Side-chain changes in a minibinder against a Chloroflexota monooxygenase

The target was the antibiotic biosynthesis monooxygenase from Chloroflexota bacterium.

Target sequence: MAAQIVRVWGGFGTNDGVDRYCLEHFSNSVLPHLRSIDGFVEVKVMTRQSLGETEVVVATTWDSIESVKAFAGDDYEKAVVEPIVGQLLSRFDDRVAHFRVAVAASRAAT

Starting binder sequence: MLRRGNVEATVANEMGPYYSFMVRFPPEGGKREKIIMYFVDMNKPEEPQVLAAGVSERRKKIARELYEELLKEALAEYKAELAQ

In silico complex, binder last:
């Protein structure tokens, strides 16, 4: 069985811009689209404070690179960024890092 | 929102001139919902960015027709708001 892929994208903005990115933009547009792609596994949208800005990181997990291509196209390292994002974040990745999962573990079910 | 049978087209998000249109095809025979996205700058509405990878040509045709109808309505409303 081929290893899963984690696709990592990030950006920075004000608290308000990042909050709107997460609660409005991601929920209304990005998440339904992700859920419609065969091979999408999960997503974590994570934030932290970074020297007077808020950082956002979007980590999506996929069954394969082919599943990533179904979302991002053949040039899959190019970020998929709606123009609206430029109104919410002050800067963000143009290219997206992809990681092959070498080890994954979770706590045992109780 | 525009609907043709079970297929739905909506404005998923908007901010200033930037609109995101979503066309949703419901699940069929246990298969997952399919979605096509159109990202539009209303100042250049003839140049959408389209996300339709992995979607059949039949669905792409249907989506384009619904999207164009919805775009026409949204563009008219957008221009009317600018005139105020």

Nothing was measured in an assay, and all structures and effects on binding are a model's predictions.

The first variant changed the binder's R to F at position 32 and I to A at position 35. R32, in a loop, had formed a salt bridge with target D38, hydrogen-bonded to the backbone of R35 and touched S36 and I37, while I35 had packed against target P32, H33 and S36. Predicted binding was weaker. The model could not place the variant reliably, but losing either the charge pair or the nonpolar bulk could have been responsible.

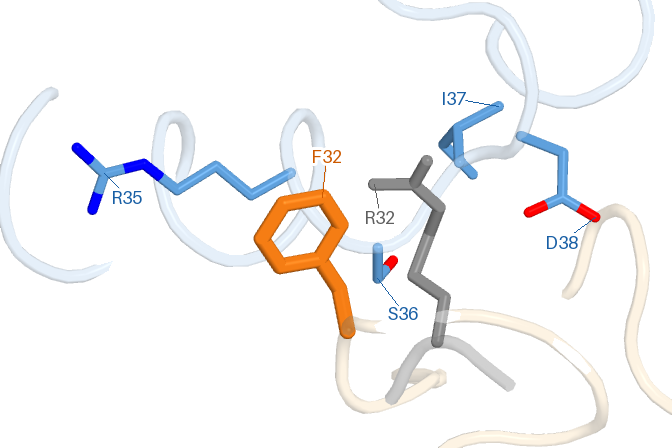
R to F at position 32, overlaid on the earlier design's pose near target R35, S36, I37 and D38, with the old side chain gray, the new one orange and the target's residues blue. Only one of the repeated predictions is pictured each time, with dashes for its possible hydrogen bonds; the description keeps to bonds found in a majority of the models.

The starting design was next changed from M to G at position 37 and V to L at position 40, both in the fourth strand. M37 had rested on target H33, whereas V40 had no stable contact. The modelled interface deteriorated, and no dependable binding arrangement emerged. Glycine removes the side chain and tends to destabilize strands, although the leucine may also have contributed.

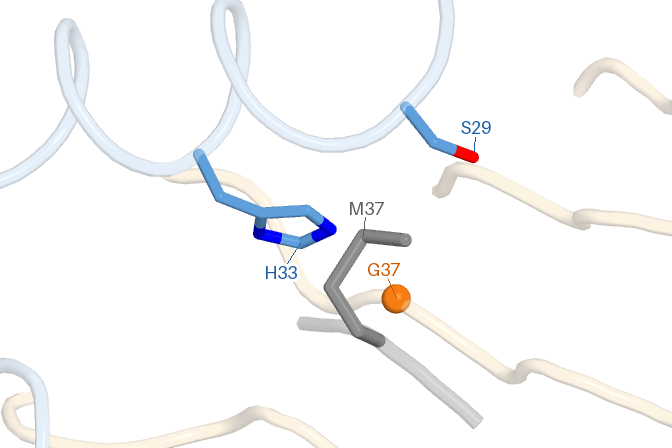
M to G at position 37, with target S29 and H33.

Another variant combined S to P at position 20 with F to W at position 39. S20 had hydrogen-bonded to target E82, and F39 had packed against E82 and P83. Predicted binding was much weaker, and the binder's placement was uncertain. Proline lacks both the hydroxyl and the backbone NH used in strand pairing, and tryptophan may have been too bulky.

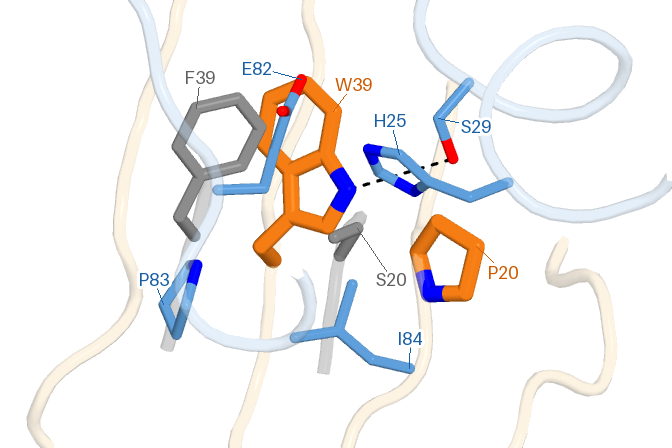
S to P at position 20 and F to W at position 39, with target H25, S29, E82, P83 and I84.

K to R at position 34 was then tried alone, replacing a lysine that formed a salt bridge with target D38. Predicted binding was essentially unchanged, and the starting design was retained. Arginine kept the bridge and added a hydrogen bond to the backbone of target S36, which apparently brought little net benefit.

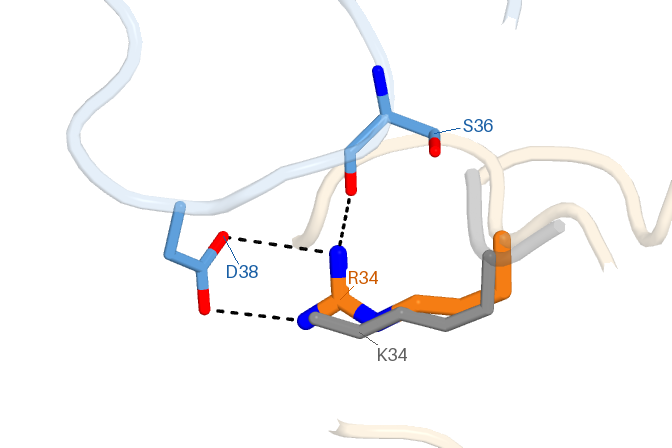
K to R at position 34, with target S36 and D38.

The same K to R at position 34, beside target D38, was paired with G to Q at position 54, where the loop glycine had made no lasting contact. The modelled interface improved greatly, and this became the best design so far. Q54 packed against target I37, D38 and A70 and hydrogen-bonded to the D38 backbone, while the neighbouring binder residue A53 gained contact with I37. Since R34 alone had made little difference, the gain probably came from glutamine reaching an unused patch with both its carbon chain and its amide.

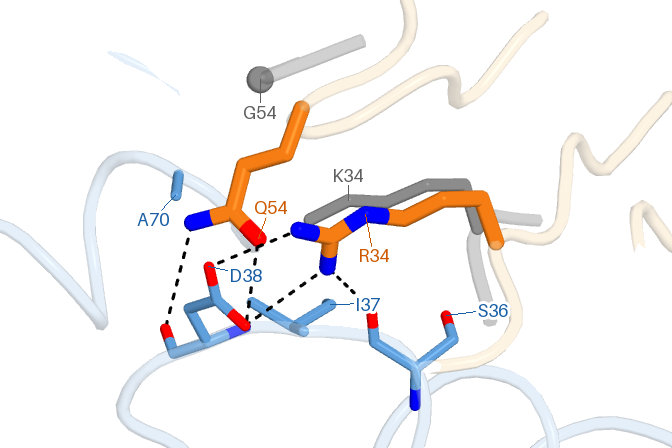
K to R at position 34 and G to Q at position 54, with target S36, I37, D38 and A70.

On this background, M to F at position 37 was combined with F to Y at position 39. M37 had touched target S29 and H33, and F39 had touched E82 and P83. The result was far weaker predicted binding. Both new rings kept those contacts, and Y39 also reached S29, but binder N13 lost target I84 and binder M22 lost S29 and P32. The added bulk may have pushed neighbouring strands away from the target.

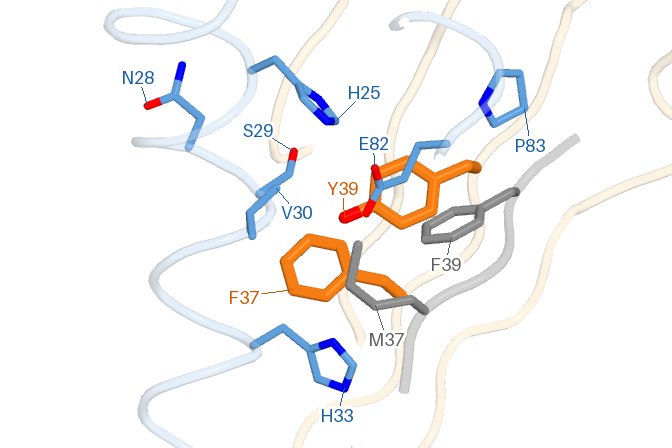
M to F at position 37 and F to Y at position 39, with target residues including S29, H33, E82 and P83.

In the fifth strand, Q to E at position 49 accompanied L to N at position 51. Q49 had only grazed target V81, and L51 had packed against H33. The modelled interface deteriorated. E49 made no persistent contact, although N51 stayed against H33 and hydrogen-bonded to it and to the backbone of target F71. These bonds may not have repaid the cost of burying an amide, or the new negative charge may have been unfavourable near target E82.

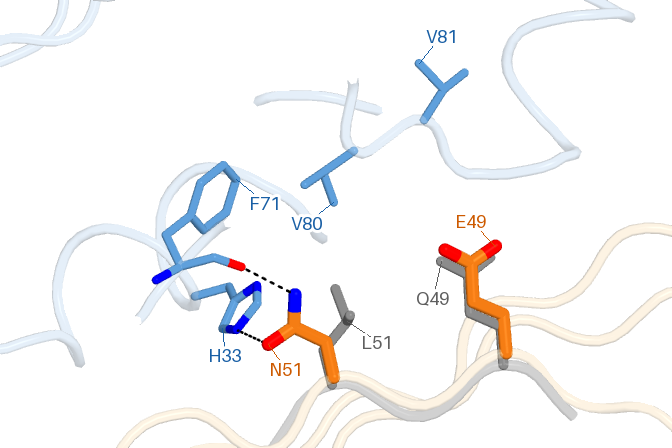
Q to E at position 49 and L to N at position 51, with target H33, F71, V80 and V81.

The next changes were M to T at position 15 and Q to N at position 54. M15 had spanned target R20, I84, Q87 and L88, and Q54 had lain against I37, D38 and A70. Predicted binding weakened. T15 touched only Q87, and N54 kept the backbone hydrogen bond and packing at D38 but lost I37 and A70. Binder Y18 also lost I84 and Q87. Despite some new hydrogen bonds elsewhere, both replacements seemed too short to preserve the packing.

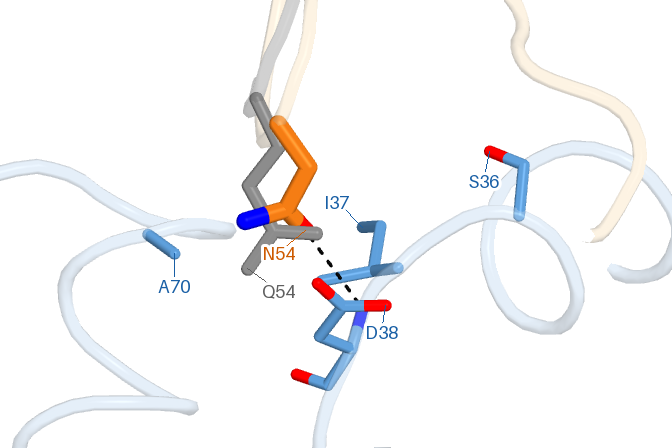
Q to N at position 54, with target S36, I37, D38 and A70.

L to Q at position 51, the leucine resting on target H33, was examined on its own. This gave weaker predicted binding. Glutamine still touched H33, so the contacts alone did not explain the loss. Together with the asparagine variant, it suggested a preference for a nonpolar side chain here.

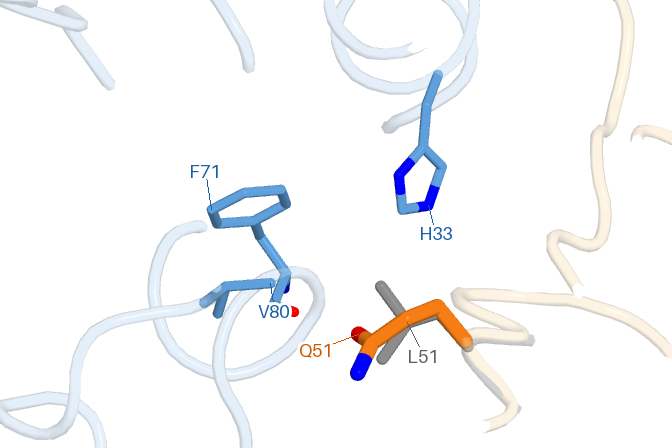
L to Q at position 51, with target H33, F71 and V80.

M to V at position 15 was tried with R to W at position 34. M15 had packed on target R20, I84, Q87 and L88, while R34 had bonded to D38 and the S36 backbone. The modelled interface deteriorated. V15 retained only I84 and Q87, W34 had no stable partner, and binder R32 lost its contact with S36 and its salt bridge to D38. Shorter reach and the loss of charge pairing were both plausible causes.

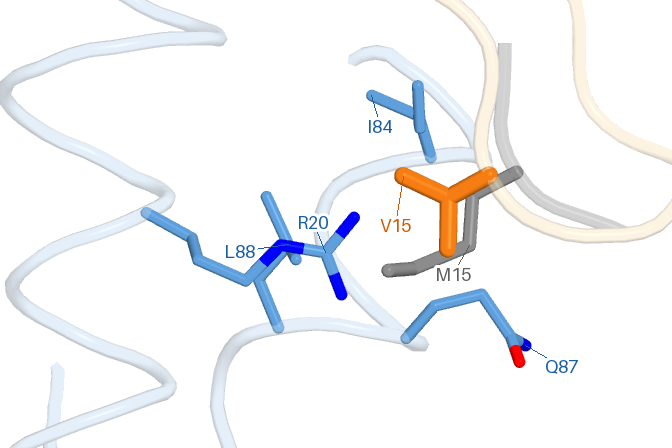
M to V at position 15, with target R20, I84, Q87 and L88.

A further variant carried S to Q at position 20 and I to P at position 35. S20 had hydrogen-bonded to target E82, and I35 had lain against P32 and S36. Predicted binding fell sharply, and the model found no convincing placement. Proline may have disrupted the fourth strand, or glutamine may have been too long for the space serine occupied.

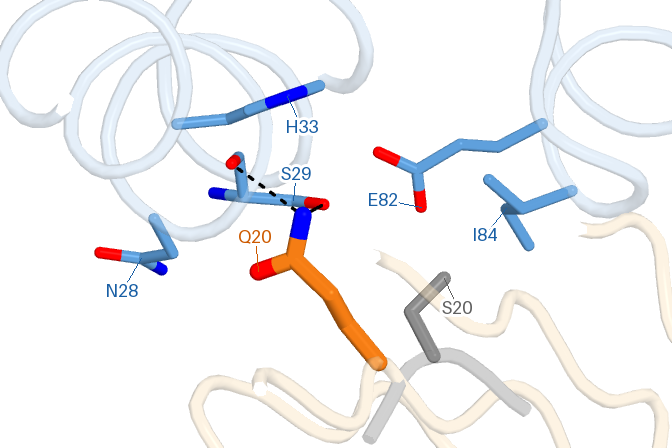
S to Q at position 20, with target N28, S29, H33, E82 and I84.

M to L at position 15 was then combined with Q to G at position 54, altering the residues that covered target R20, I84, Q87 and L88 and target I37, D38 and A70, respectively. The modelled interface deteriorated markedly. L15 reached only Q87, and G54 lost steady contact altogether. Undoing the earlier glutamine gain probably accounted for much of this, though branched leucine also covered less than methionine had.

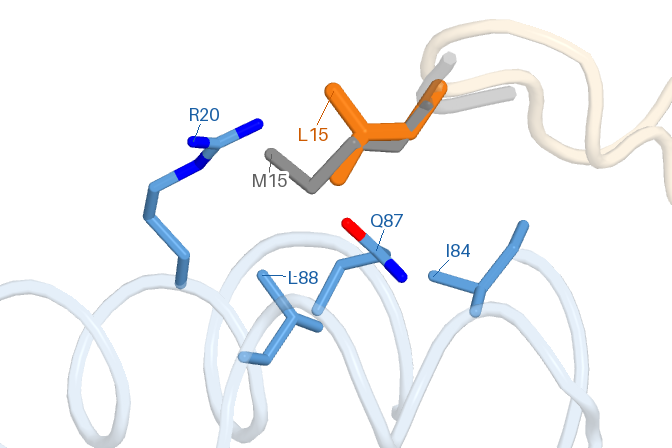
M to L at position 15, with target R20, I84, Q87 and L88.

Q to K at position 54 stood alone, replacing the glutamine that packed on target I37, D38 and A70 and bonded to the D38 backbone. Predicted binding was far weaker. Although its charge might seem suited to aspartate, lysine merely brushed D38. The site appeared to favour a neutral amide of the right length over another positive charge.

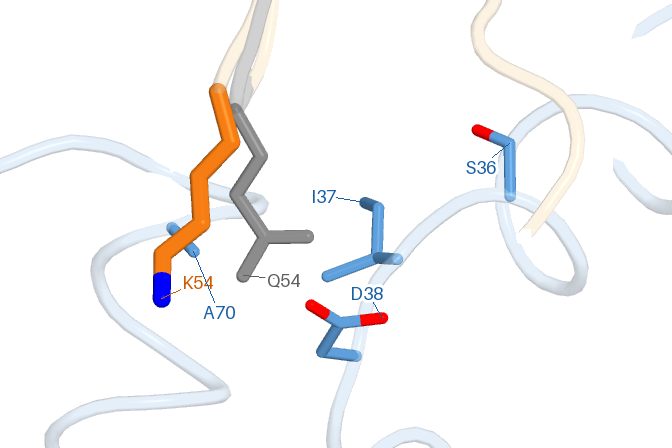
Q to K at position 54, with target S36, I37, D38 and A70.

M to V at position 37 came with Y to F at position 67. M37 had touched target S29 and H33, whereas Y67, in the binder's helix, had no regular contact. The modelled interface improved, making this the best design so far. V37 touched only H33, and F67 remained away from the target. Binder S20 switched its hydrogen bond from E82 to S29, F39 gained H25, M15 gained E24 but lost Q87, and N13 lost I84. Compact, strand-favouring valine may have let the sheet settle differently, but an effect of F67 on the fold could not be excluded.

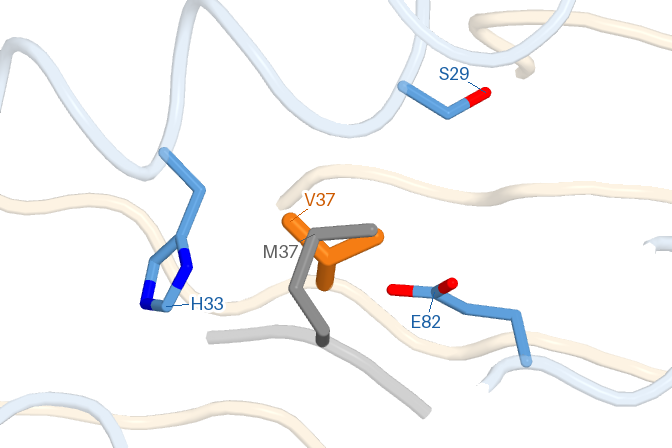
M to V at position 37, with target S29, H33 and E82.

That design was changed from R to E at position 34 and V to S at position 37. R34 had bonded to target D38 and the S36 backbone, and V37 had touched H33. Much weaker binding was predicted, with no reliable arrangement of the complex. Glutamate would be expected to repel D38, and serine offers less nonpolar surface and strand support than valine.

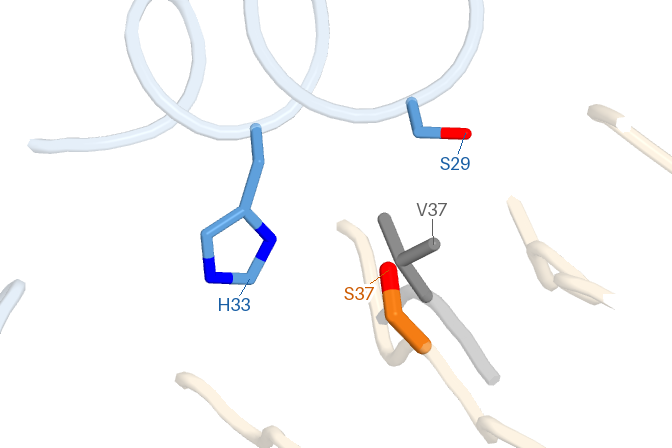
V to S at position 37, with target S29 and H33.

R to L at position 32 was paired with Q to Y at position 54. R32 had touched target S36 and formed a salt bridge with D38, while Q54 had engaged I37, D38 and A70. The modelled interface deteriorated severely, leaving the binder's position unresolved. Leucine could not keep the bridge, and tyrosine probably could not reproduce the fit of glutamine, so either may have loosened the hold on this target loop.

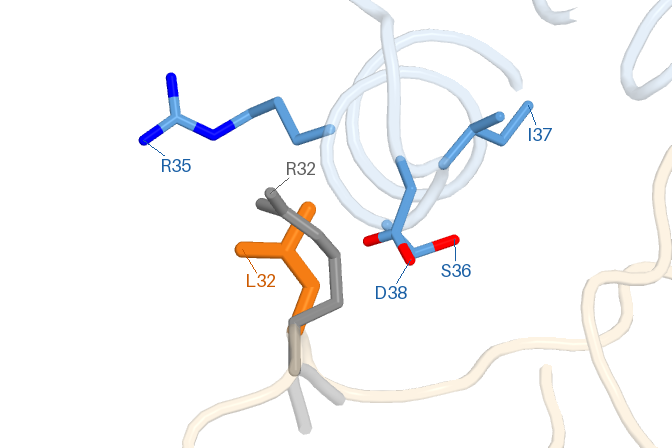
R to L at position 32, overlaid on the earlier design's pose near target R35, S36, I37 and D38.

Q to Y at position 49 was made alone. In the best design so far, Q49 had hydrogen-bonded to the backbone of target V81 and touched P83. Predicted binding was stronger, and the change was kept. Tyrosine preserved the hydrogen bond and packed along V81, E82 and P83. Binder Y18 and F39 gave up P83 and L51 lost V80, while I35 gained H33. The broad ring probably covered this stretch better while still offering a polar group.

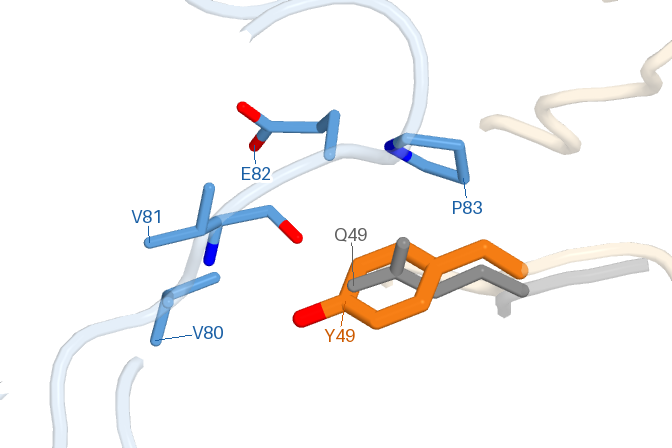
Q to Y at position 49, with target V80, V81, E82 and P83.

This variant was the best overall, with a confidently modelled interface and much stronger predicted binding than the start. It carried K to R at position 34, M to V at position 37, Q to Y at position 49, G to Q at position 54 and Y to F at position 67.

Final binder sequence: MLRRGNVEATVANEMGPYYSFMVRFPPEGGKRERIIVYFVDMNKPEEPYVLAAQVSERRKKIARELFEELLKEALAEYKAELAQ

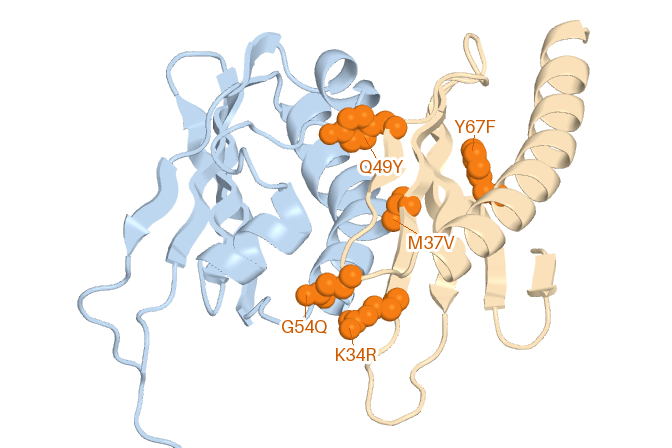
The final complex, with the target pale blue, the binder pale orange and the side chains that differ from the start as orange spheres.

For this target, the predictions favoured a binder that held the loop around target D38 with positive side chains at positions 32 and 34 and glutamine at position 54. They favoured tyrosine at position 49 along target V81 to P83, and nonpolar leucine at position 51 against H33. These choices at positions 49, 51 and 54 had the clearest support from single changes.

Less directly, they favoured long, flexible methionine at binder position 15 across target R20, E24, H25, I84 and L88, small serine at position 20 beside S29, isoleucine at position 35 against P32, H33 and S36, and phenylalanine at position 39 against H25, S29 and E82. Compact valine suited position 37, though it had no steady target contact in the final complex. Binder N13, Y18, M22 and A53 completed the interface but were never varied. The predictions argued against lysine at position 54 and amides at position 51 and, from paired changes only, against proline or glycine in the contacting strands, larger rings at positions 37 and 39, branched replacements at position 15 and loss of positive charge beside target D38.